# A minibinder against the loops and strands of MXAN_2022

A loop glutamine of the target, UPF0301 protein MXAN_2022 from Myxococcus xanthus, sat where a serine and a pair of tyrosines from a 68-residue minibinder converged. All structures and binding effects described here came from computation, and none was checked by experiment.

Target sequence: MKNLAPGLLLAMPQLGDPNFYRSVVLMLEHSESGSMGLVINRGAPLTLGELARGQNLGIAAGRKEHSVYLGGPVEPQRGFVLHDDTEQREKHSVLPGLFLSVTLDALGPLLTNPNPRLRFCLGYAGWGPRQLESEIAAGSWLFTEATAEAVLGHEPSKLWDTTLRGMGVDPAMLVMGRGMN

Starting binder: ESEKELLLYLFQASLFNDDEETQEEYEEIYKELREMNGPYFSYYYTSKEQREIYERYMERIRRERERR

Predicted structure:
């Protein structure tokens, strides 16, 4: 079985689930037992400043207006911080240049350090055994390589389009095919 | 706005707390979020399979962190 983690999944129009319309999912786990990932391009109606205030945490001024992201519909109370802070001690390497931190103790230092790039996600997406493979075979997702720049460097609101173009796929052709008269 | 307030409450209250009493409380809030039919996710849930995948992943990365 090909391991799809780490990697990016792009939701195709065939998927039909409005919760994932035009979503880009960073895959964290892919095995015979199932798969797990984070939607990285869906902004929540929450800012990092609001989150930090609610947790009595400090935050660098330049981060206050940045969005919190909704990583998926499962357990929205669980936080996932994607970042490139090489000095953070409590982290896991997802791929070269991209780390994941998942504790409150890690969040405070990450928010107050103004330099690293950061994507805060609430909740996650999950697939049962063989479910993701079936959805790919049905044309619901395209897979491509994940990079730190794709996750942290690109504008989230344009990430789906940018990633498709990087794969040589014109996003307009997919959308026009779905929007038949 | 009320979906925003519930999401904030869930995060503020939950800090990776896994005890069973807290999990039941989260299920009540998940039901409320689903009934709001908000624009972000039309369903919020947990499933045994997804929770098991999440737990295996978290245990793996926890072990890697402890190795230093």
């Amino acid at each position: 079985m090909k391991n799809l983690a780490p990697g990016l999944l792009l939701a195709m129009p065939q998927l039909g689930d409005p919760n994932f319309y035009r979503s880009v999912v960073l895959m964290l786990e892919h095995s015979e037992s199932g798969s797990m990932g984070l939607v990285i391009n869906r902004g929540a109606p929450l800012t990092l400043g609001e989150l930090a205030r609610g947790q009595n945490l400090g935050i660098a001024a330049g981060r206050k207006e940045h969005s919190v992201y909704l990583g998926g519909p499962v357990e929205p109370q669980r936080g996932f911080v994607l970042h490139d802070d090489t000095e953070q001690r409590e982290k896991h390497s997802v791929l070269p240049g991209l780390f994941l931190s998942v504790t409150l103790d890690a969040l405070g230092p990450l928010l107050t350090n103004p330099n690293p790039r950061l994507r805060f996600c609430l909740g996650y997406a999950g697939w049962g055994p063989r479910q993701l493979e079936s959805e790919i075979a049905a044309g619901s997702w395209l897979f491509t390589e994940a990079t730190a720049e794709a996750v942290l460097g690109h504008e989230p609101s344009k990430l789906w389009d940018t990633t498709l173009r990087g794969m040589g796929v014109d996003p307009a052709m997919l959308v026009m095919g779905r929007g038949m008269n | 706005e009320s979906e925003k307030e519930l999401l904030l409450y869930l995060f503020q209250a939950s800090l990776f707390n896994d005890d069973e009493e807290t999990q039941e409380e989260y299920e009540e809030i998940y039901k409320e979020l689903r009934e709001m039919n908000g624009p972000y996710f039309s369903y919020y849930y947990t499933s045994k399979e997804q929770r098991e995948i999440y737990e295996r992943y978290m245990e793996r990365i926890r072990r890697e962190r402890e190795r230093r």

That glutamine was target Q77. The binder's first helix lay against target L46 and L122, its long loop followed target P73 to E75, and its third helix crossed the strands bearing target M36 and F80. Each trial mutated the parent, meaning the best binder so far.

## Helix contacts with the target's strands

Trial 1 combined F11→L, R65→A and R67→V, and predicted affinity increased. In the first helix, F11 had rested against target L51, Q55, F120 and L122. The smaller leucine kept only the L122 packing and its backbone hydrogen bond to Q55. In the third helix, A65 gave up the arginine's contact with target E90, while position 67 had no lasting partner either way. These losses did not explain the gain. All three mutations were carried forward.

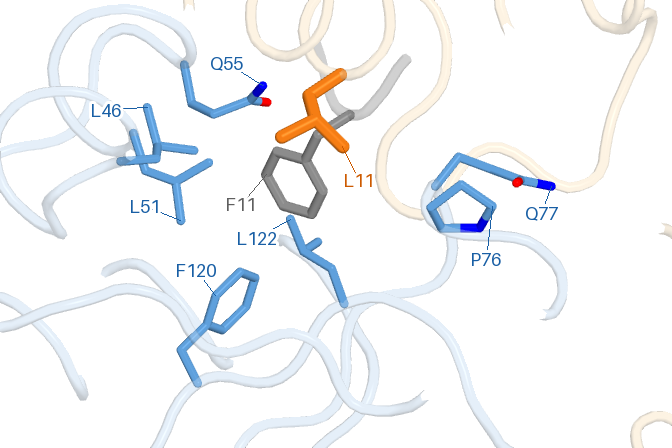
F11→L near target L51, Q55, F120 and L122, with the old side chain gray, the new one orange and target residues blue. Each close-up shows one of several predicted models, with close polar atoms joined by dashes; only those that persist from model to model count as bonds in the text.

Trial 2, E49→D with Y57→F, left predicted binding about level. Both sat in the third helix. Without the hydroxyl, F57 still covered target L28, M36 and L100 but no longer reached E29, suggesting that the ring did most of the work. The shorter D49 lost a faint contact with target G128 and P129. The parent stayed.

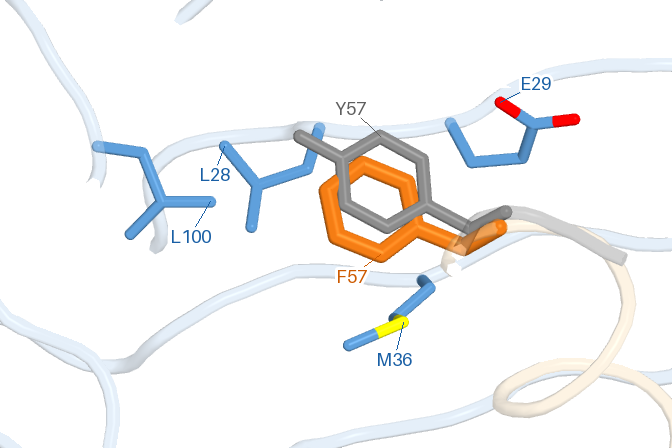
Y57→F beside target L28, E29, M36 and L100.

With L11→H and I61→R, trial 3 was far less likely to bind, by the model. No reliable pose emerged, and the pair was dropped. In the parent, L11 had leaned on target L122, and I61, in the third helix, on target H92. A polar ring or a long charged chain may have suited these packing positions poorly.

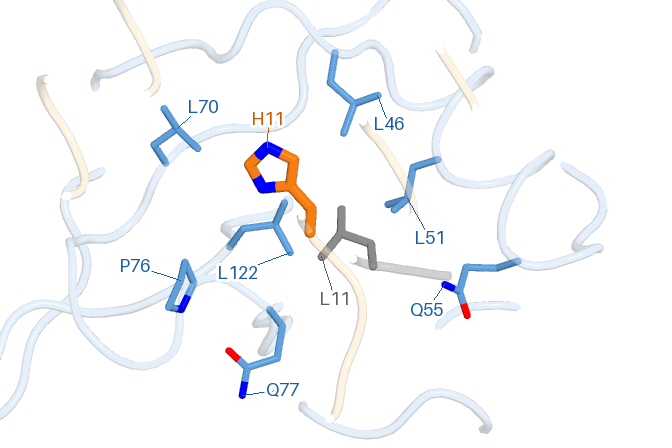
L11→H among target L46, L51, Q55 and L122.

## The long loop and the helices around it

Trial 4 introduced S42→P, Y45→L and Y54→W, for a large predicted loss. The model could not place this variant with confidence. In the long loop, S42 had grazed target P18 and N19, while Y45 had packed against target P73 and V74 and made a backbone hydrogen bond with P73. Y54, in the third helix, had nestled among target M36, R78, F80 and Y124. Proline may have distorted the loop, leucine offered less surface, or tryptophan proved too bulky. None was kept.

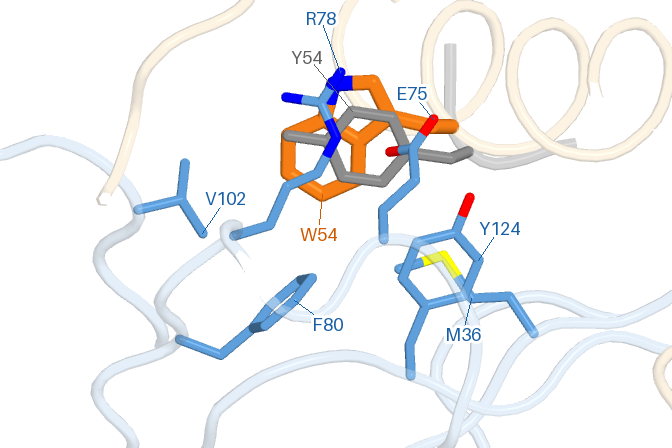
Y54→W among target M36, R78, F80 and Y124.

In trial 5, L8→K, S42→V and R62→L weakened the modelled interaction. K8, in the first helix, still met target L46, but placed a charge beside a nonpolar partner. V42 only brushed target N19, and position 62 in the third helix remained unengaged. Binder Y44 and T46 also lost their packing on target P73 and E75, so the loop may have settled less well. The parent was retained.

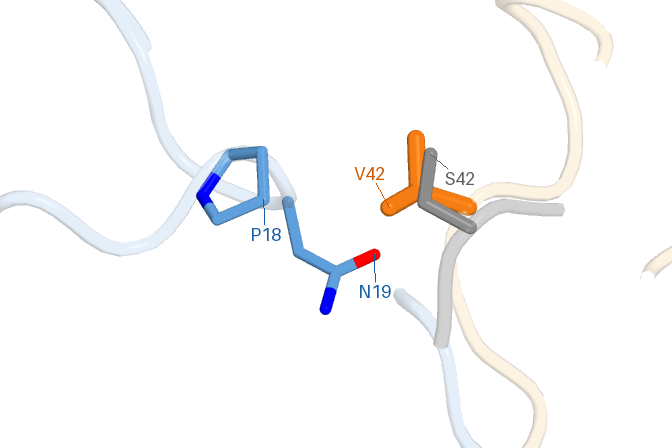
S42→V next to target P18 and N19.

Trial 6 paired Y30→M with A65→Q and was predicted to improve binding. In the second helix, methionine preserved the packing on target P76 but surrendered the tyrosine's hydrogen bond to Q77. Glutamine reached where alanine had not, lying against target K91 and hydrogen-bonding to its backbone. Binder L10 and F41 also gained contacts. A new anchor for the third helix plausibly helped, though the mutations were not separated. This became the parent.

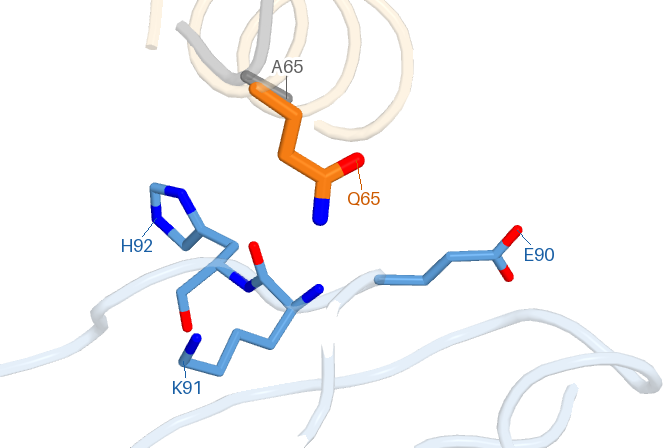
A65→Q beside target E90, K91 and H92.

## The first helix and the adjoining loops

K4→M, S14→L and F16→Y, in trial 7, sharply decreased predicted affinity. The variant had no dependable pose and was set aside. In the first helix, K4 had formed a salt bridge with target E50, which methionine could not supply. In the following loop, S14 had touched target Q77, and F16 had filled a largely nonpolar pocket of target G79, V102, T103, L104, L107 and F120. Burying a hydroxyl there, or crowding Q77 with leucine, could also have been costly.

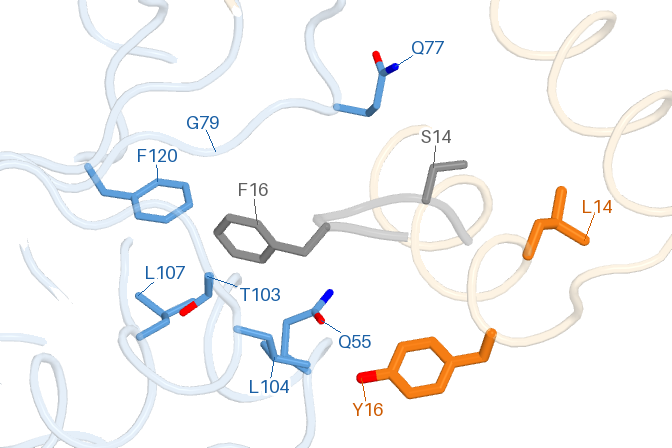
F16→Y and S14→L, laid onto the parent's pose, near target Q77, L104, L107 and F120.

Trial 8 brought D18→L, T46→P and E49→D, and the modelled interaction got stronger. Loop residue 18 traded a salt bridge with target R78 for a light touch on Q77. P46, just before the third helix, added target V74 to the threonine's E75 contact, and D49 settled against target G128 and P129. Binder F16 gained a backbone hydrogen bond with target Q77, while Y45 lost its bond with target P73. Proline may have steadied the loop, and since D49 had made no lasting contact in trial 2, its fit probably depended on its neighbours. All three were adopted.

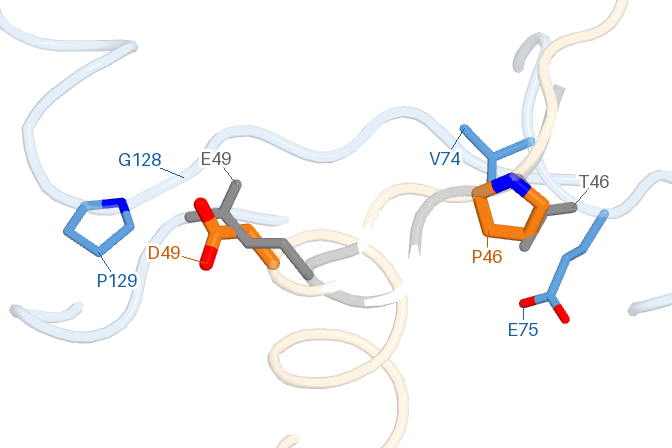
T46→P and E49→D along target V74, E75, G128 and P129.

For trial 9, K4→R, Y43→E and E64→Q were predicted to impair binding severely. R4 preserved the salt bridge with target E50. In the long loop, however, Y43 had lain against target P73 and P76, and glutamate only skimmed P73. Binder F41 and S42 lost contacts too, and Q64 in the third helix lacked the glutamate's hydrogen bond to target H92. Aromatic rings pack well against prolines, so removing this one was a plausible cause, though not an isolated one. The parent stood.

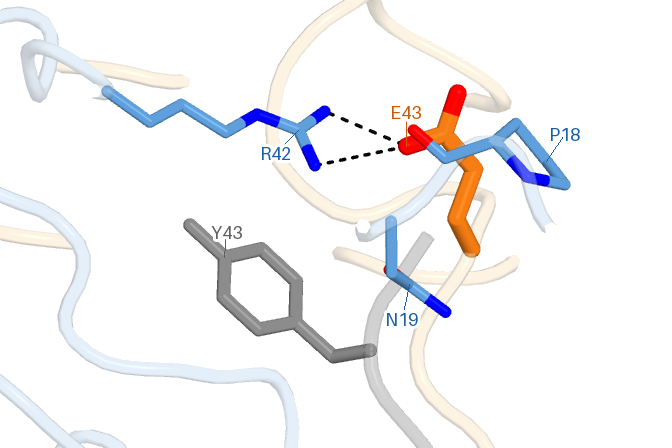
Y43→E near target P18, N19 and R42, with the parent laid onto the new pose.

Trial 10 made L11→F and L18→E, giving a predicted loss. The restored phenylalanine again reached target L51 and F120, but lacked the backbone hydrogen bond to Q55, and binder L7 and L15 lost packing. E18 lost the leucine's slight contact with target Q77 and formed no salt bridge. The larger ring may have displaced its neighbours, although the added charge could also have mattered. Neither was kept.

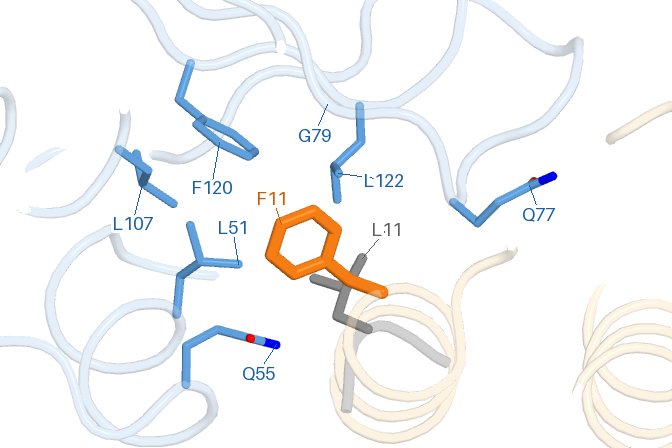
L11→F among target L51, Q55, F120 and L122.

## Nonpolar faces of the first and third helices

L7→Y and Y57→D made trial 11 much less likely to bind, by the model. No trustworthy complex formed, and both were discarded. L7, in the first helix, had packed against target P45 and L46, where tyrosine might have been too large. Aspartate at 57 put a charge where a ring had covered target L28, M36 and L100, close to the acidic E29. That would fit the earlier tolerance of phenylalanine, which kept the ring.

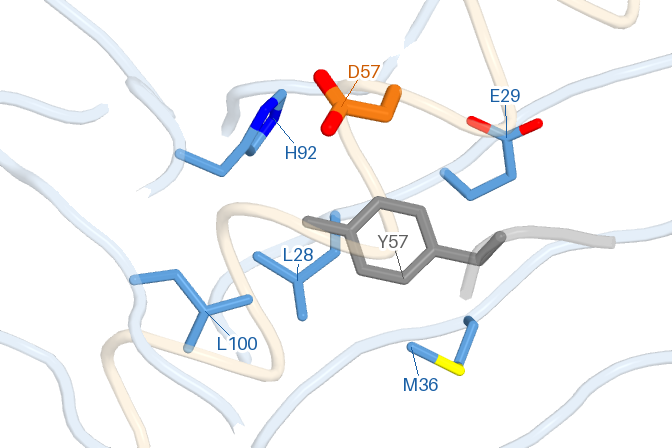
Y57→D, laid onto the parent's pose, beside target L28, E29, M36 and L100.

Predicted affinity decreased in trial 12, with L11→A and I61→V. Alanine still touched target L122 but lost the backbone hydrogen bond to Q55, and valine held target H92 without reaching V102. Binder S14, F16 and Y26 all lost interactions with target Q77. The smaller side chains may have underfilled the interface and let the binder shift. The parent was unchanged.

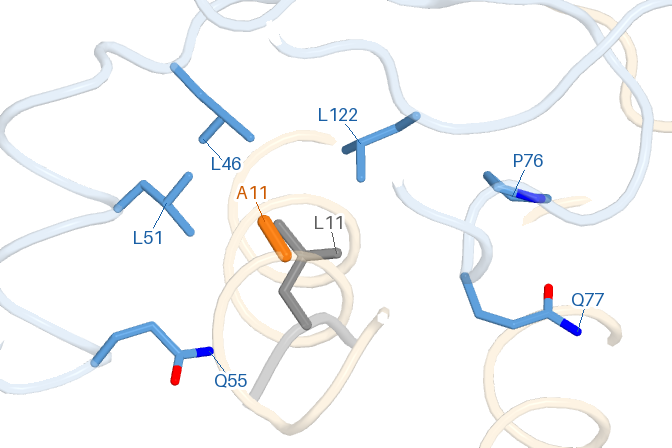
L11→A near target L51, Q55, Q77 and L122.

Trial 13 tested L10→V with I61→R and produced a steep predicted loss. The pose was too uncertain to read, and the variant was dropped. L10, in the first helix, had rested on target P76, perhaps beyond a valine's reach, and I61 had spanned target H92 and V102. Arginine at 61 had now accompanied two large losses, making it suspect, although it was never tried alone.

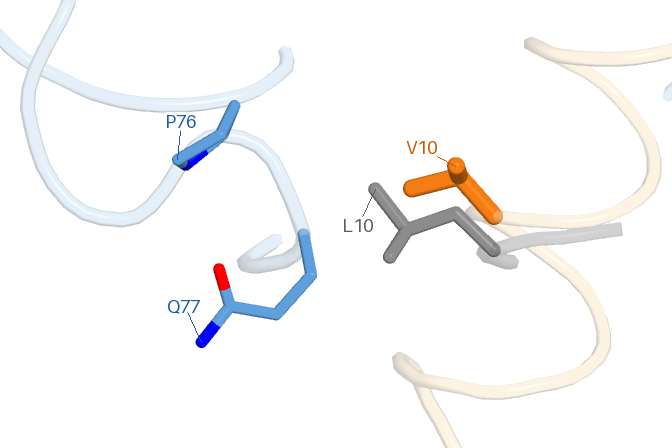
L10→V beside target P76 and Q77.

## Rim contacts and the proline-rich loop

In trial 14, Q12→K and Y40→N gave a predicted gain. Position 12, in the first helix, only grazed target G54 and Q55 with either side chain. In the long loop, Y40 had packed against target P45 and L70 and hydrogen-bonded through its backbone to R42, whereas asparagine merely brushed target P18, N19 and R42. Binder E3, K4 and Y44 gained packing on target P45, E50 and N19, respectively, while other loop contacts lapsed. The loop may have reseated, but the contacts gave no clear explanation. This variant became the parent.

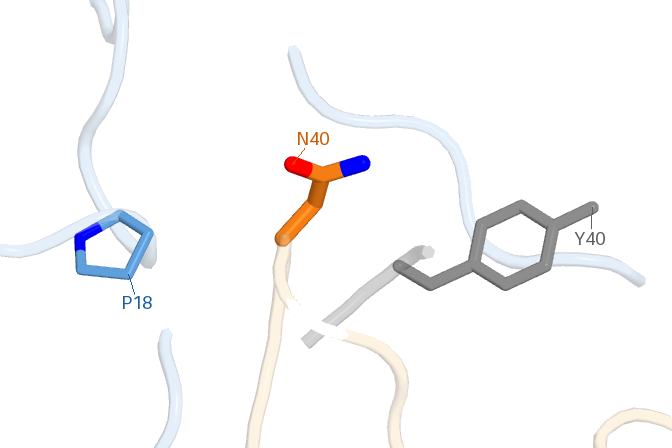
Y40→N near target P18, with the parent laid onto the new pose.

With M30→Y and Q65→A in trial 15, the modelled interaction became much weaker. Tyrosine kept the contact with target P76 and regained its hydrogen bond to Q77, but alanine lost the bond to the backbone of target K91. Binder F41 and Y44 also lost packing along the target's loops. Reversing trial 6 thus supported the value of that pair without showing which member mattered more. The parent was kept.

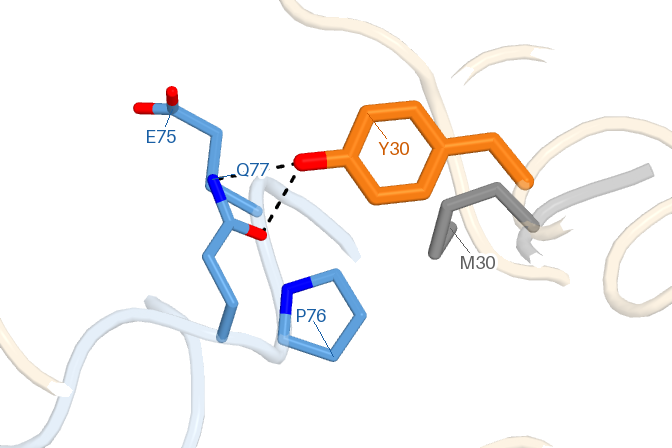
M30→Y against target E75, P76 and Q77.

## What the target wants

The best design came from trial 14 and was far more likely to bind than the start, by the model, with a confidently predicted interface. It carried F11→L, Q12→K, D18→L, Y30→M, Y40→N, T46→P, E49→D, R65→Q and R67→V.

Final binder: ESEKELLLYLLKASLFNLDEETQEEYEEIMKELREMNGPNFSYYYPSKDQREIYERYMERIRREQEVR

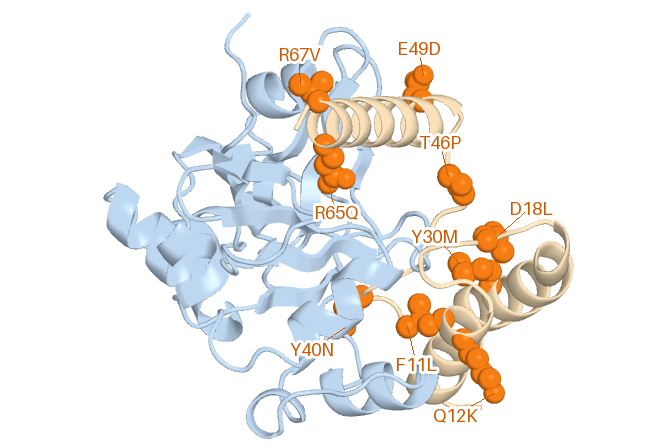
The final complex, with the target pale blue, the binder pale orange and side chains that differ from the start as orange spheres.

The predictions favored the following, mostly on the evidence of combined mutations. The first helix did best with leucines at 7, 10 and 11, against target L46, P76 and L122, and a positive residue at 4 facing target E50. Binder F16 filled the pocket by target L107 and F120. Along target P73 to Q77, the favored design used M30, P46 and the aromatic rings of Y26, F41, Y43 and Y44.

On the third helix, the predictions favored Y54 against target M36 and F80, a tyrosine or phenylalanine at 57, and isoleucine at 61. Polar residues secured the edges, with binder Q50 bonding to the backbone of target G126, R60 to target E29, E64 to target H92 and Q65 to the backbone of target K91.

The model disfavored variants that put charges at packing positions 8, 43, 57 or 61, shrank the side chains at 10, 11 or 61, or added bulk at 7, 14, 16 or 54. Restoring a larger ring or a hydrogen bond was not enough for a predicted gain when neighbouring contacts were lost.